Designing a nanobody against the RadC protein of Sphingopyxis

The target was RadC from Sphingopyxis, annotated as a DNA repair protein, and the sequence used may represent just one domain of it. The binder was a 124-residue nanobody, numbered sequentially here rather than by an antibody scheme.

Target sequence: MARHLLRPLFEDGRETLLLAGFDAFERLVRLECVDGDATGRCVIPTRSWRTLLDGGIATVIMAHNHPSGIALPSDTDIGTTHNAALFLRTLGVDLVDHLIFVADGHFSFRTAEML

Starting nanobody: QVQLVESGGGLVQAGGSLRLSCAASRRNSIILAMAWFRQAPGKEREFVAKIIWVLGGTTYGDSVKGRFTISRDNAEYLVYLQMDSLKPEDTAVYYCAAEAYRASIRRPSEFDYWGQGTQVTVSS

Predicted complex (target, then binder):
């Protein structure tokens, strides 16, 4: 379900990170793009979290693309995902998945049991 | 609940330029994409350009590539179509359209919301 909603949003070859916020009824209520120049370090800026989490968010899905065509997460992807999950948990918010899209496939942290 | 209002249409000489604007207002909806379509008398509606709202990716119809540019202002919920090197065959009613997420069942990628259109006439 979330994969089919989020994949069409990635159309260019630049690596981009998308944060999707859902309410307690699993309805999408917010989308936030994290620009790449600030992410050269693996840390999502505080303002991105503030914007995403403004009002009624129960769960979050992270998504990004690998222009390389290799769906497997990098060490940076793994670290960013774990840090986000820990941060969101302090706020009572669940990181449900992190999806990595490539032209002919995807990777799911949830399915890979890395969340 | 997306409302779209186009503006900026008019009469322009061939070779000239024109910029169309579309103001979007929304309630309980997340805009996923915005687009421009056009329809000349007696012809089918033709795709012109699309922009993915959050990520900014753009797509163009073959007949306008290199001449038209779609852009947006996320904060003001405005979408623009810059039309350069205009030709008489660009004469049409131009429509702004939006694909938005609703809180029920996600539909296939379709433009669910449409403006009333703005006339563009290119004289030779």
């Amino acid at each position: 379900m979330a994969r089919h909603l989020l994949r069409p949003l990635f159309e260019d070859g630049r690596e981009t990170l998308l944060l999707a916020g859902f309410d307690a009824f699993e309805r999408l209520v917010r989308l936030e793009c994290v620009d790449g120049d600030a992410t050269g370090r693996c840390v999502i800026p505080t303002r991105s979290w503030r914007t995403l989490l403004d009002g009624g968010i129960a769960t979050v899905i992270m998504a990004h693309n690998h222009p390389s065509g290799i769906a497997l997460p990098s060490d940076t992807d793994i670290g960013t995902t774990h840090n986000a999950a820990l941060f969101l948990r302090t706020l009572g918010v669940d990181l449900v998945d992190h999806l990595i899209f490539v032209a002919d496939g995807h990777f799911s942290f949830r399915t890979a049991e890395m969340l | 609940q997306v409302q779209l209002v186009e503006s900026g249409g008019g009469l322009v000489q061939a070779g000239g330029s024109l910029r169309l604007s579309c103001a979007a207002s929304r309630r309980n909806s997340i805009i996923l994409a915005m687009a421009w379509f056009r329809q000349a008398p007696g012809k089918e509606r033709e795709f012109v350009a699309k922009i993915i709202w959050v990520l900014g990716g753009t797509t163009y119809g073959d007949s306008v590539k290199g001449r038209f540019t779609i852009s947006r202002d996320n904060a003001e919920y405005l979408v623009y179509l810059q039309m350069d090197s205009l030709k008489p065959e660009d004469t049409a009613v131009y429509y702004c359209a939006a694909e938005a997420y609703r809180a029920s069942i996600r539909r296939p990628s379709e433009f669910d919301y449409w403006g009333q259109g703005t006339q563009v006439t290119v004289s030779s």

The site on the target combined a helical face (His4, Leu5, Pro8, Leu9), a stretch of strands (Thr16, Leu18, Val29 to Cys33) and two loops, one bearing Glu11, Asp12 and Arg14 and the other running from Phe25 to Leu28. At the start, the nanobody's CDR1 lay against target Leu9 and Leu28 to Arg30, CDR2 against Leu9, Phe10, Leu31 and Cys33, and CDR3 against Leu5, Arg27 and Leu28.

All structures, and all verdicts on whether binding rose, fell or held, came from computation rather than measurement. Every mutation was in the nanobody, and each variant was built on and compared with the running best, initially the starting design.

Thr59Leu, in CDR2, was predicted to be harmful. The threonine had only grazed target Glu11, and with leucine the complex could not be modelled reliably. So slight a contact offered little explanation.

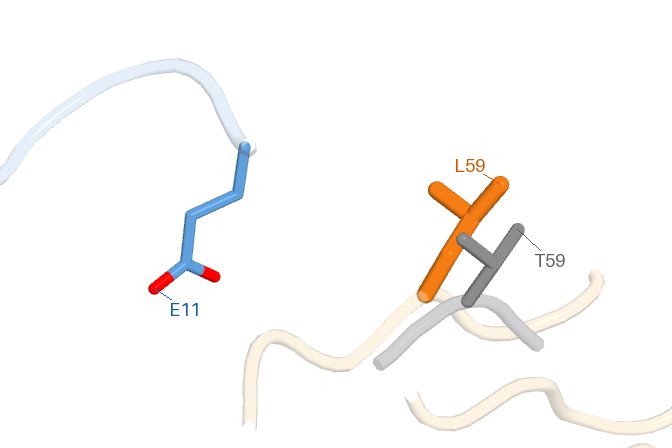
Thr59Leu beside target Glu11, with the old side chain in gray, the new one in orange and the target in blue. Dashes in these pictures mark polar contacts in a single prediction; the discussion ignores those that don't recur across predictions.

Val54Tyr, also in CDR2, was predicted to be very harmful. Valine had rested on target Leu31 and Cys33, whereas the tyrosine variant found no dependable binding position. A large ring may not have fitted against the strand.

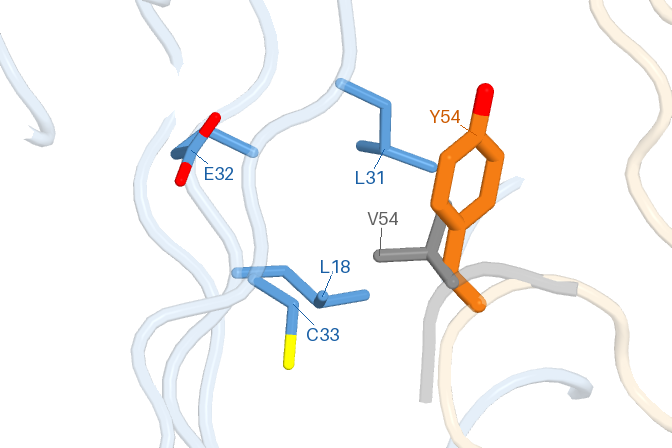
Val54Tyr with target Leu18, Leu31, Glu32 and Cys33.

For Val54Met, the prediction was harmful, though less severely. Methionine is hydrophobic like valine, yet the placement against target Leu31 and Cys33 again became uncertain. Shape apparently mattered here as well as oiliness.

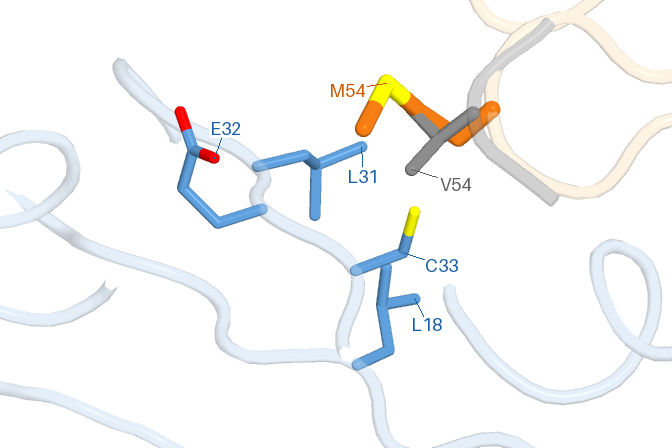
Val54Met with target Leu18, Leu31, Glu32 and Cys33.

Leu55Asn, next along CDR2, was predicted to be helpful. Leucine had packed against target Leu9, Phe10 and Cys33. Asparagine kept the Cys33 contact, and its backbone formed a hydrogen bond to target Arg14. The nanobody's Lys50 also came to lie against target Glu11, and its Val54 against Glu32. A small polar residue may have let CDR2 settle closer to the charged loop. This variant became the running best.

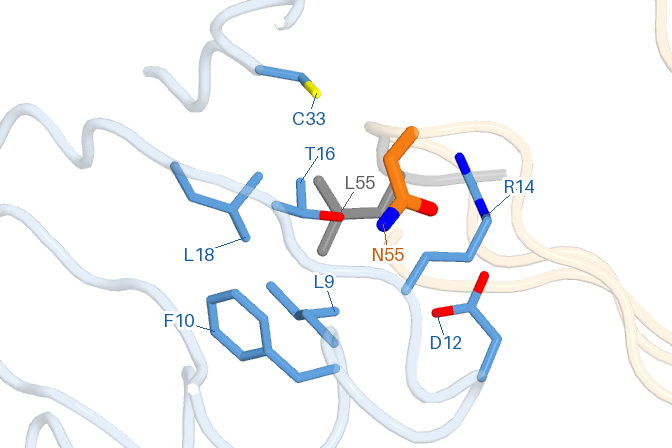
Leu55Asn with target residues including Leu9, Phe10, Arg14 and Cys33.

Together, Ile30Trp, Asn55Ile, Gly57Asn and Arg106Ser were predicted to be very harmful. Ile30 had covered target Leu28 and Val29, Asn55 had bonded to Arg14, Gly57 had brushed Asp12 and Arg14, and Arg106 had leaned on Met1. No trustworthy complex emerged, and with all three CDRs altered, no single mutation could be blamed.

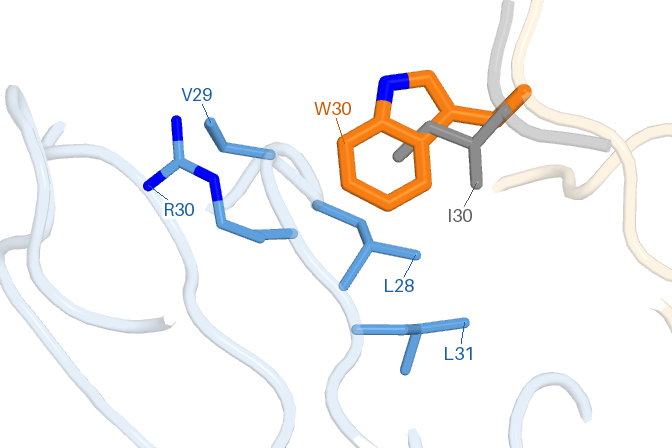
Ile30Trp, with the variant laid onto the earlier design's pose, near target Leu28 to Leu31.

The combination of Val54Met, Gly56Lys, Thr59Val and Tyr101Ser was also predicted to do great harm. Gly56 and Thr59 had only skimmed the target's charged loop, but Tyr101 in CDR3 had packed on target Leu5 and Leu28 and hydrogen-bonded to the Leu28 backbone. Losing that ring plausibly contributed to the unreliable docking, although Val54Met had already fared poorly alone.

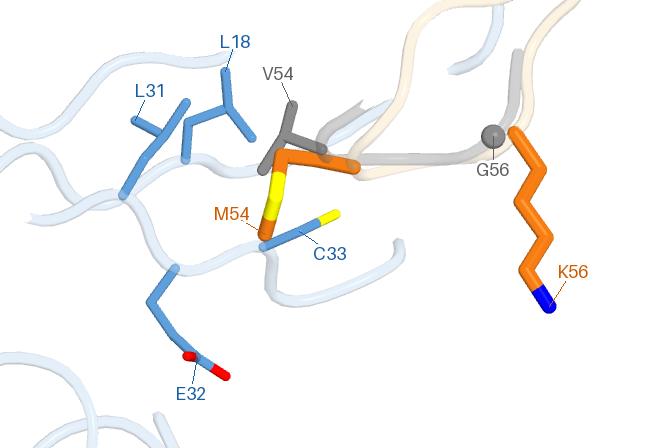
Val54Met and Gly56Lys with target Leu18, Leu31, Glu32 and Cys33.

Ser109Glu, in CDR3, was predicted to be harmless. Neither residue touched the target consistently, so the added charge probably faced solvent. With nothing gained, it was not kept.

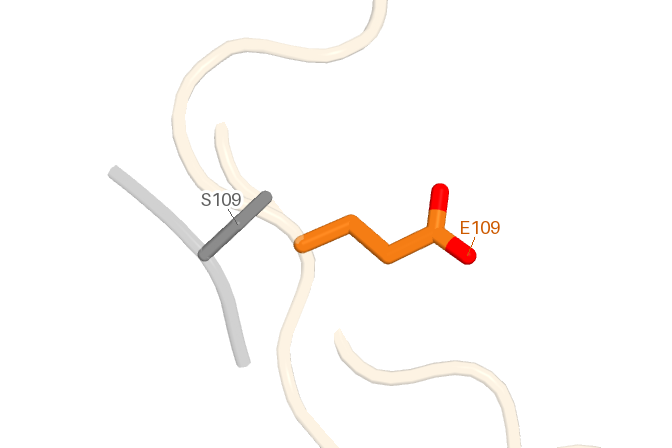
Ser109Glu, with no target residue close enough to be drawn.

Glu99Asn, near the beginning of CDR3, came out as very harmful in the prediction. The glutamate had made no lasting contact with the target, so contacts did not explain why the modelled binding position became doubtful. An effect on the loop's shape was one possibility.

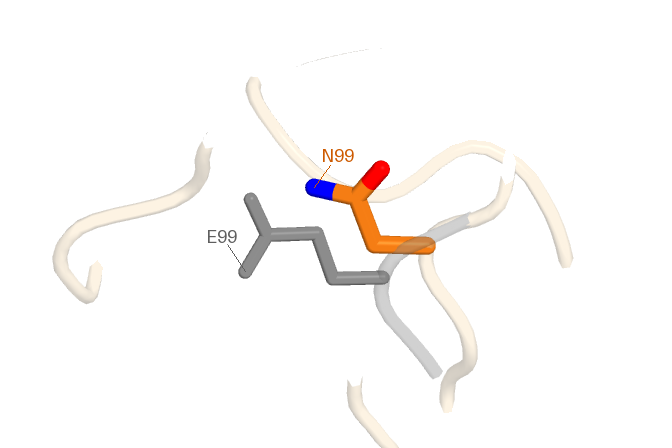
Glu99Asn, with no target residue near enough to appear.

A variant carrying Leu32Phe, Asn55Gln, Tyr101Asp and Pro108Ile was predicted to be very harmful. Leu32 had lightly touched the target's leucines, Asn55 had met Arg14 and Cys33, and Pro108 had rested on Leu5. Aspartate at 101 put a charge where a ring had covered target Leu5 and Leu28, a possible but untested reason that no convincing complex formed.

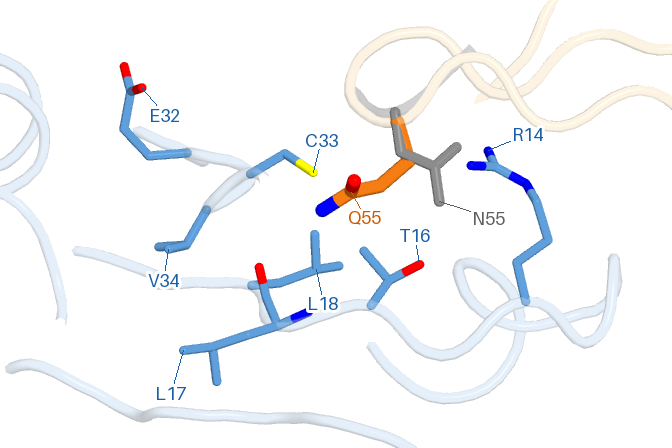
Asn55Gln, with the variant laid onto the earlier design's pose, near target residues including Arg14, Thr16 and Cys33.

Gly57Arg, in CDR2, was predicted to be strongly harmful. Glycine had just reached target Asp12 and Arg14, and the arginine variant could not be placed with any certainty. The loop may have needed glycine's flexibility, or the new charge may have been repelled by Arg14.

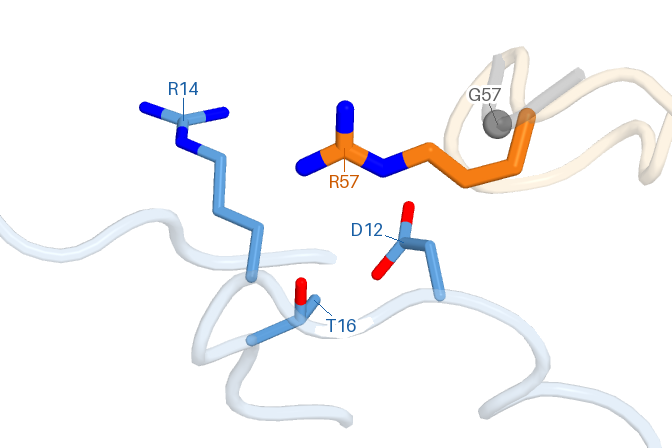
Gly57Arg with target Asp12, Arg14 and Thr16.

Ile30Val, Lys50Arg, Val54Thr and Gly57Tyr were jointly predicted to be very harmful. The first three look conservative, but they altered the packing on target Leu28 and Val29, a salt bridge to Glu11, and the contact with Leu18 and Leu31 to Cys33, respectively. The fourth again replaced Gly57 with something bulky. Any of them could have left the complex unsettled.

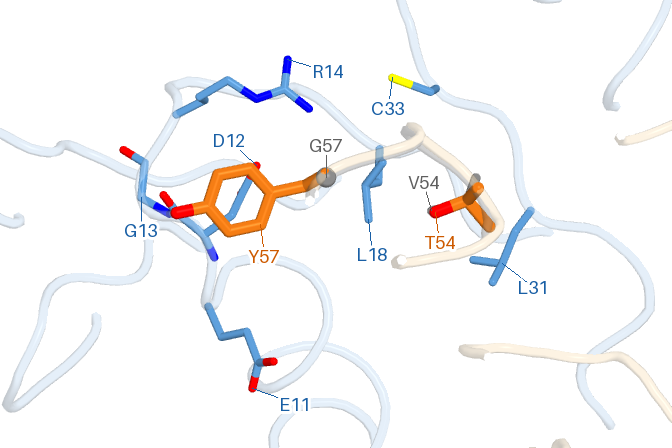
Val54Thr and Gly57Tyr, with the variant laid onto the earlier design's pose, near target residues including Asp12, Arg14, Leu31 and Cys33.

The prediction for Thr58Ser, in CDR2, was harmless. Both residues only grazed target Asp12, suggesting that the methyl group did little. The nanobody's Leu32 settled onto target Leu9, but the running best stayed unchanged.

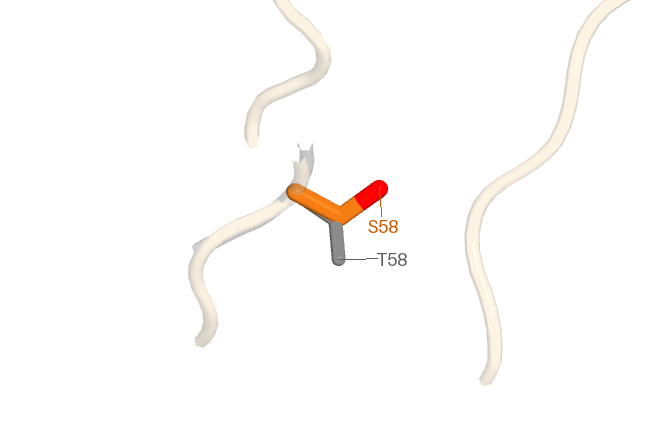
Thr58Ser, with no target residue close enough to be drawn.

Asn55Ser, Ala103Pro, Pro108Val and Ser109Glu, made together, were predicted to be very harmful. Asn55 had met target Arg14 and Cys33, Ala103 had touched Arg27 and Pro108 had touched Leu5, but the variant had no well-defined place on the target. Ser109Glu had been tolerated alone, so suspicion fell on the change at 55 or on relocating a rigid proline within CDR3.

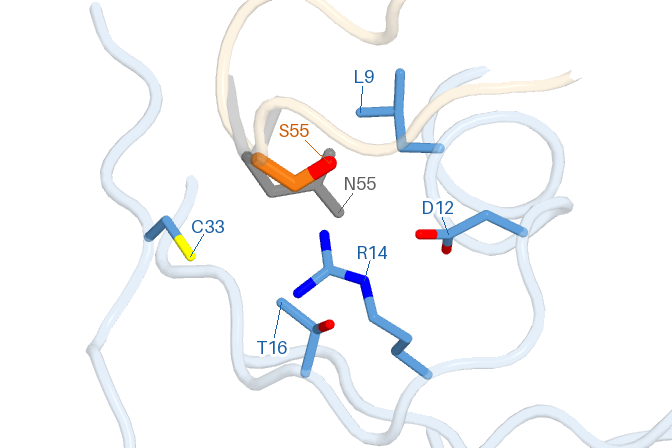
Asn55Ser, with the variant laid onto the earlier design's pose, near target residues including Leu9, Arg14 and Cys33.

Leu32Ile, in CDR1, was predicted to be very harmful. Leucine had made only faint contact with target Leu5, Leu9 and Leu31, hardly enough to explain why its isomer left the docking in doubt. Branching next to the backbone may have disturbed the loop.

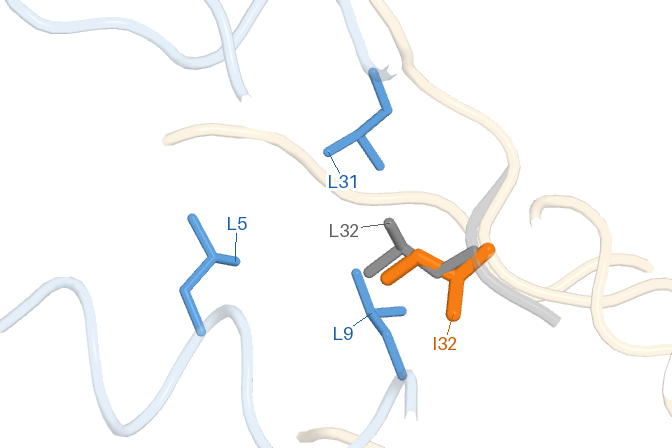
Leu32Ile with target Leu5, Leu9 and Leu31.

Great harm was also predicted for Val54Phe. Valine had nestled among target Leu18, Leu31, Glu32 and Cys33, and phenylalanine gave no credible arrangement. Taken with tyrosine and methionine, this suggested a space too tight for larger side chains.

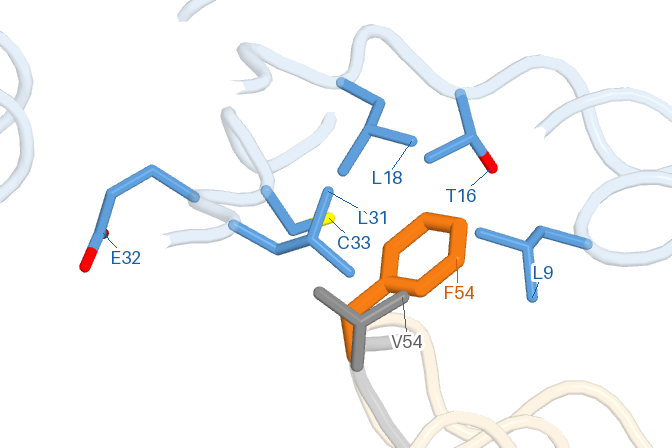
Val54Phe with target residues including Leu18, Leu31, Glu32 and Cys33.

Ile30Phe, in CDR1, was predicted to be harmful. The ring kept isoleucine's contacts with target Leu28 and Val29 and extended to Arg30 and Leu31, but the nanobody's Val54 lost Cys33. Extra bulk in one loop may have displaced another, showing that a broader contact need not be a better one.

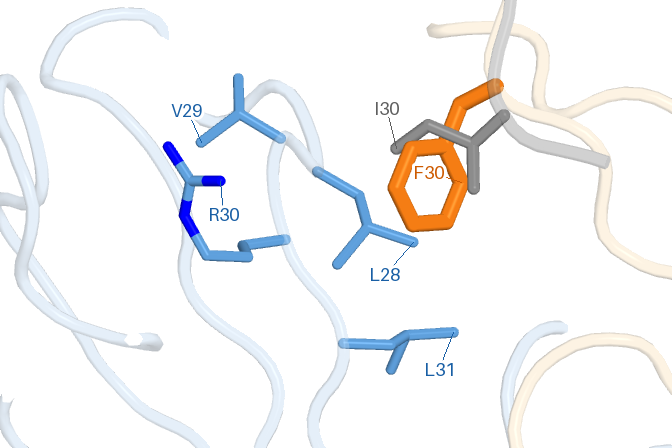
Ile30Phe with target Leu28, Val29, Arg30 and Leu31.

On its own, Leu32Phe was predicted to be harmless. Phenylalanine, which like leucine does not branch next to the backbone, turned faint contacts into packing on target Leu5, Leu9, Leu28 and Leu31. Meanwhile, the nanobody's Lys50 stopped packing on target Glu11, and its Asn55 on Cys33. Gains and losses seemed to cancel, and the mutation was not kept.

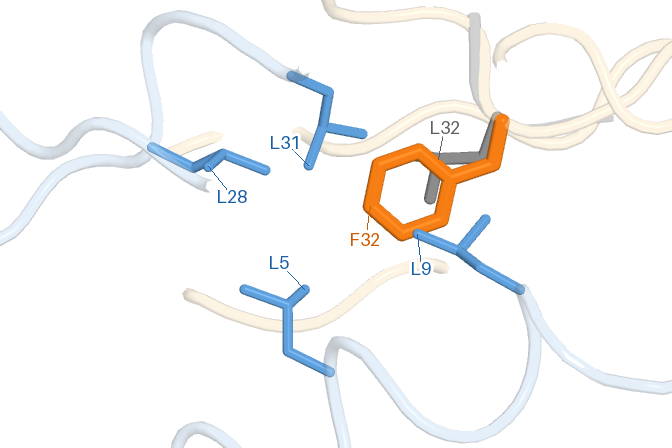
Leu32Phe with target Leu5, Leu9, Leu28 and Leu31.

Thr59Leu, tried again with Asn55 now present, was predicted to be helpful. Where threonine had skimmed target Glu11 and Asp12, leucine packed against both, presumably along their carbon portions. The nanobody's Ile52 gained target Asp12 and its Leu32 gained Leu9, while its Lys50 lost packing on Glu11. Since this mutation had hurt the starting design, Asn55 had probably positioned CDR2 so that leucine could be useful. The variant became the running best.

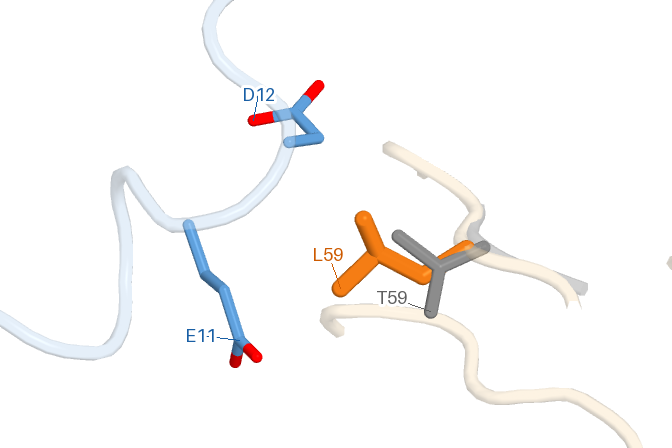
Thr59Leu with target Glu11 and Asp12.

Gly56Phe, Glu99Asn, Ala103Gln and Pro108Val were together predicted to be helpful. At 103, alanine's contact with target Arg27 gave way to a hydrogen bond from glutamine to the Leu28 backbone. Val108 packed on target His4 and Leu5, where proline no longer made steady contact. The nanobody's Arg106 now lay on target Arg27, and its Leu32 shifted from Leu9 to Leu5. Phe56 only grazed target Arg14, as glycine had, and Asn99 stayed clear of the target. The CDR3 contacts offered the likeliest explanation, but no mutation could be credited individually, and why Glu99Asn was now tolerated remained unclear. All four were kept.

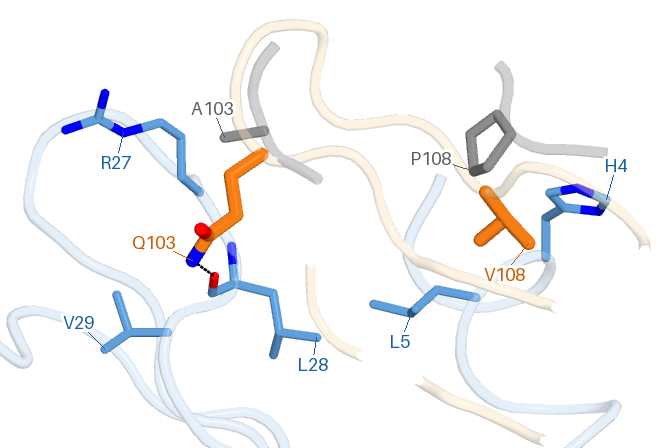
Ala103Gln and Pro108Val with target His4, Leu5, Arg27, Leu28 and Val29.

That variant was the overall best, carrying Leu55Asn, Gly56Phe, Thr59Leu, Glu99Asn, Ala103Gln and Pro108Val. It was predicted to bind far better than the starting design, with a confidently modelled interface.

Final nanobody: QVQLVESGGGLVQAGGSLRLSCAASRRNSIILAMAWFRQAPGKEREFVAKIIWVNFGTLYGDSVKGRFTISRDNAEYLVYLQMDSLKPEDTAVYYCAANAYRQSIRRVSEFDYWGQGTQVTVSS

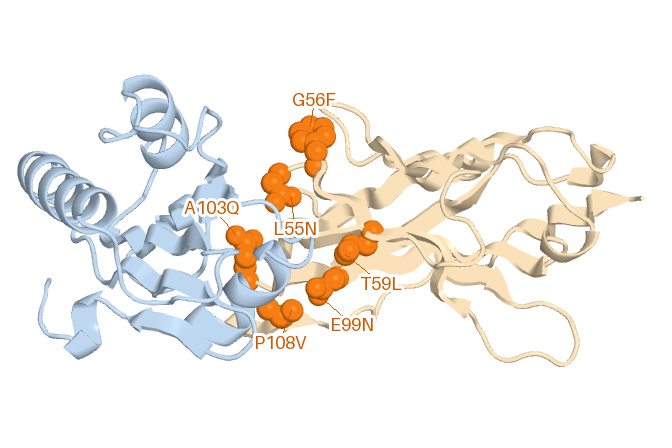
The whole final complex, with the target in pale blue, the nanobody in pale orange and side chains that differ from the start as orange spheres.

The predictions favored closely fitted hydrophobic side chains on this target's nonpolar surface: nanobody Ile30 on Leu28 and Val29, Val54 among Leu18 and Leu31 to Cys33, and Tyr101 across Leu5 and Leu28, with Val108 on His4 and Leu5. Toward the target's charged loop, they favored nanobody Asn55, which in the best design bonded to Arg14 and the Leu9 backbone, and, once Asn55 was present, Leu59 against Glu11 and Asp12. Nanobody Ile52 packed on Leu9 and that same loop, and Lys50 formed a salt bridge with Glu11. At the other loop, nanobody Tyr101 and Gln103 hydrogen-bonded to the target's Leu28 backbone, and Arg106 to that of Phe25, although none of these three, nor positions 50, 52 and 108, was tested alone.

In the nanobody, the predictions argued against larger residues at 54, an aromatic ring at 30, arginine in place of Gly57, isoleucine at 32 and Glu99Asn by itself. Positions 58 and 109 tolerated the changes tried without benefit. Above all, the predictions favored contacts that left the neighboring loops well seated, so a mutation's value depended on the design that received it.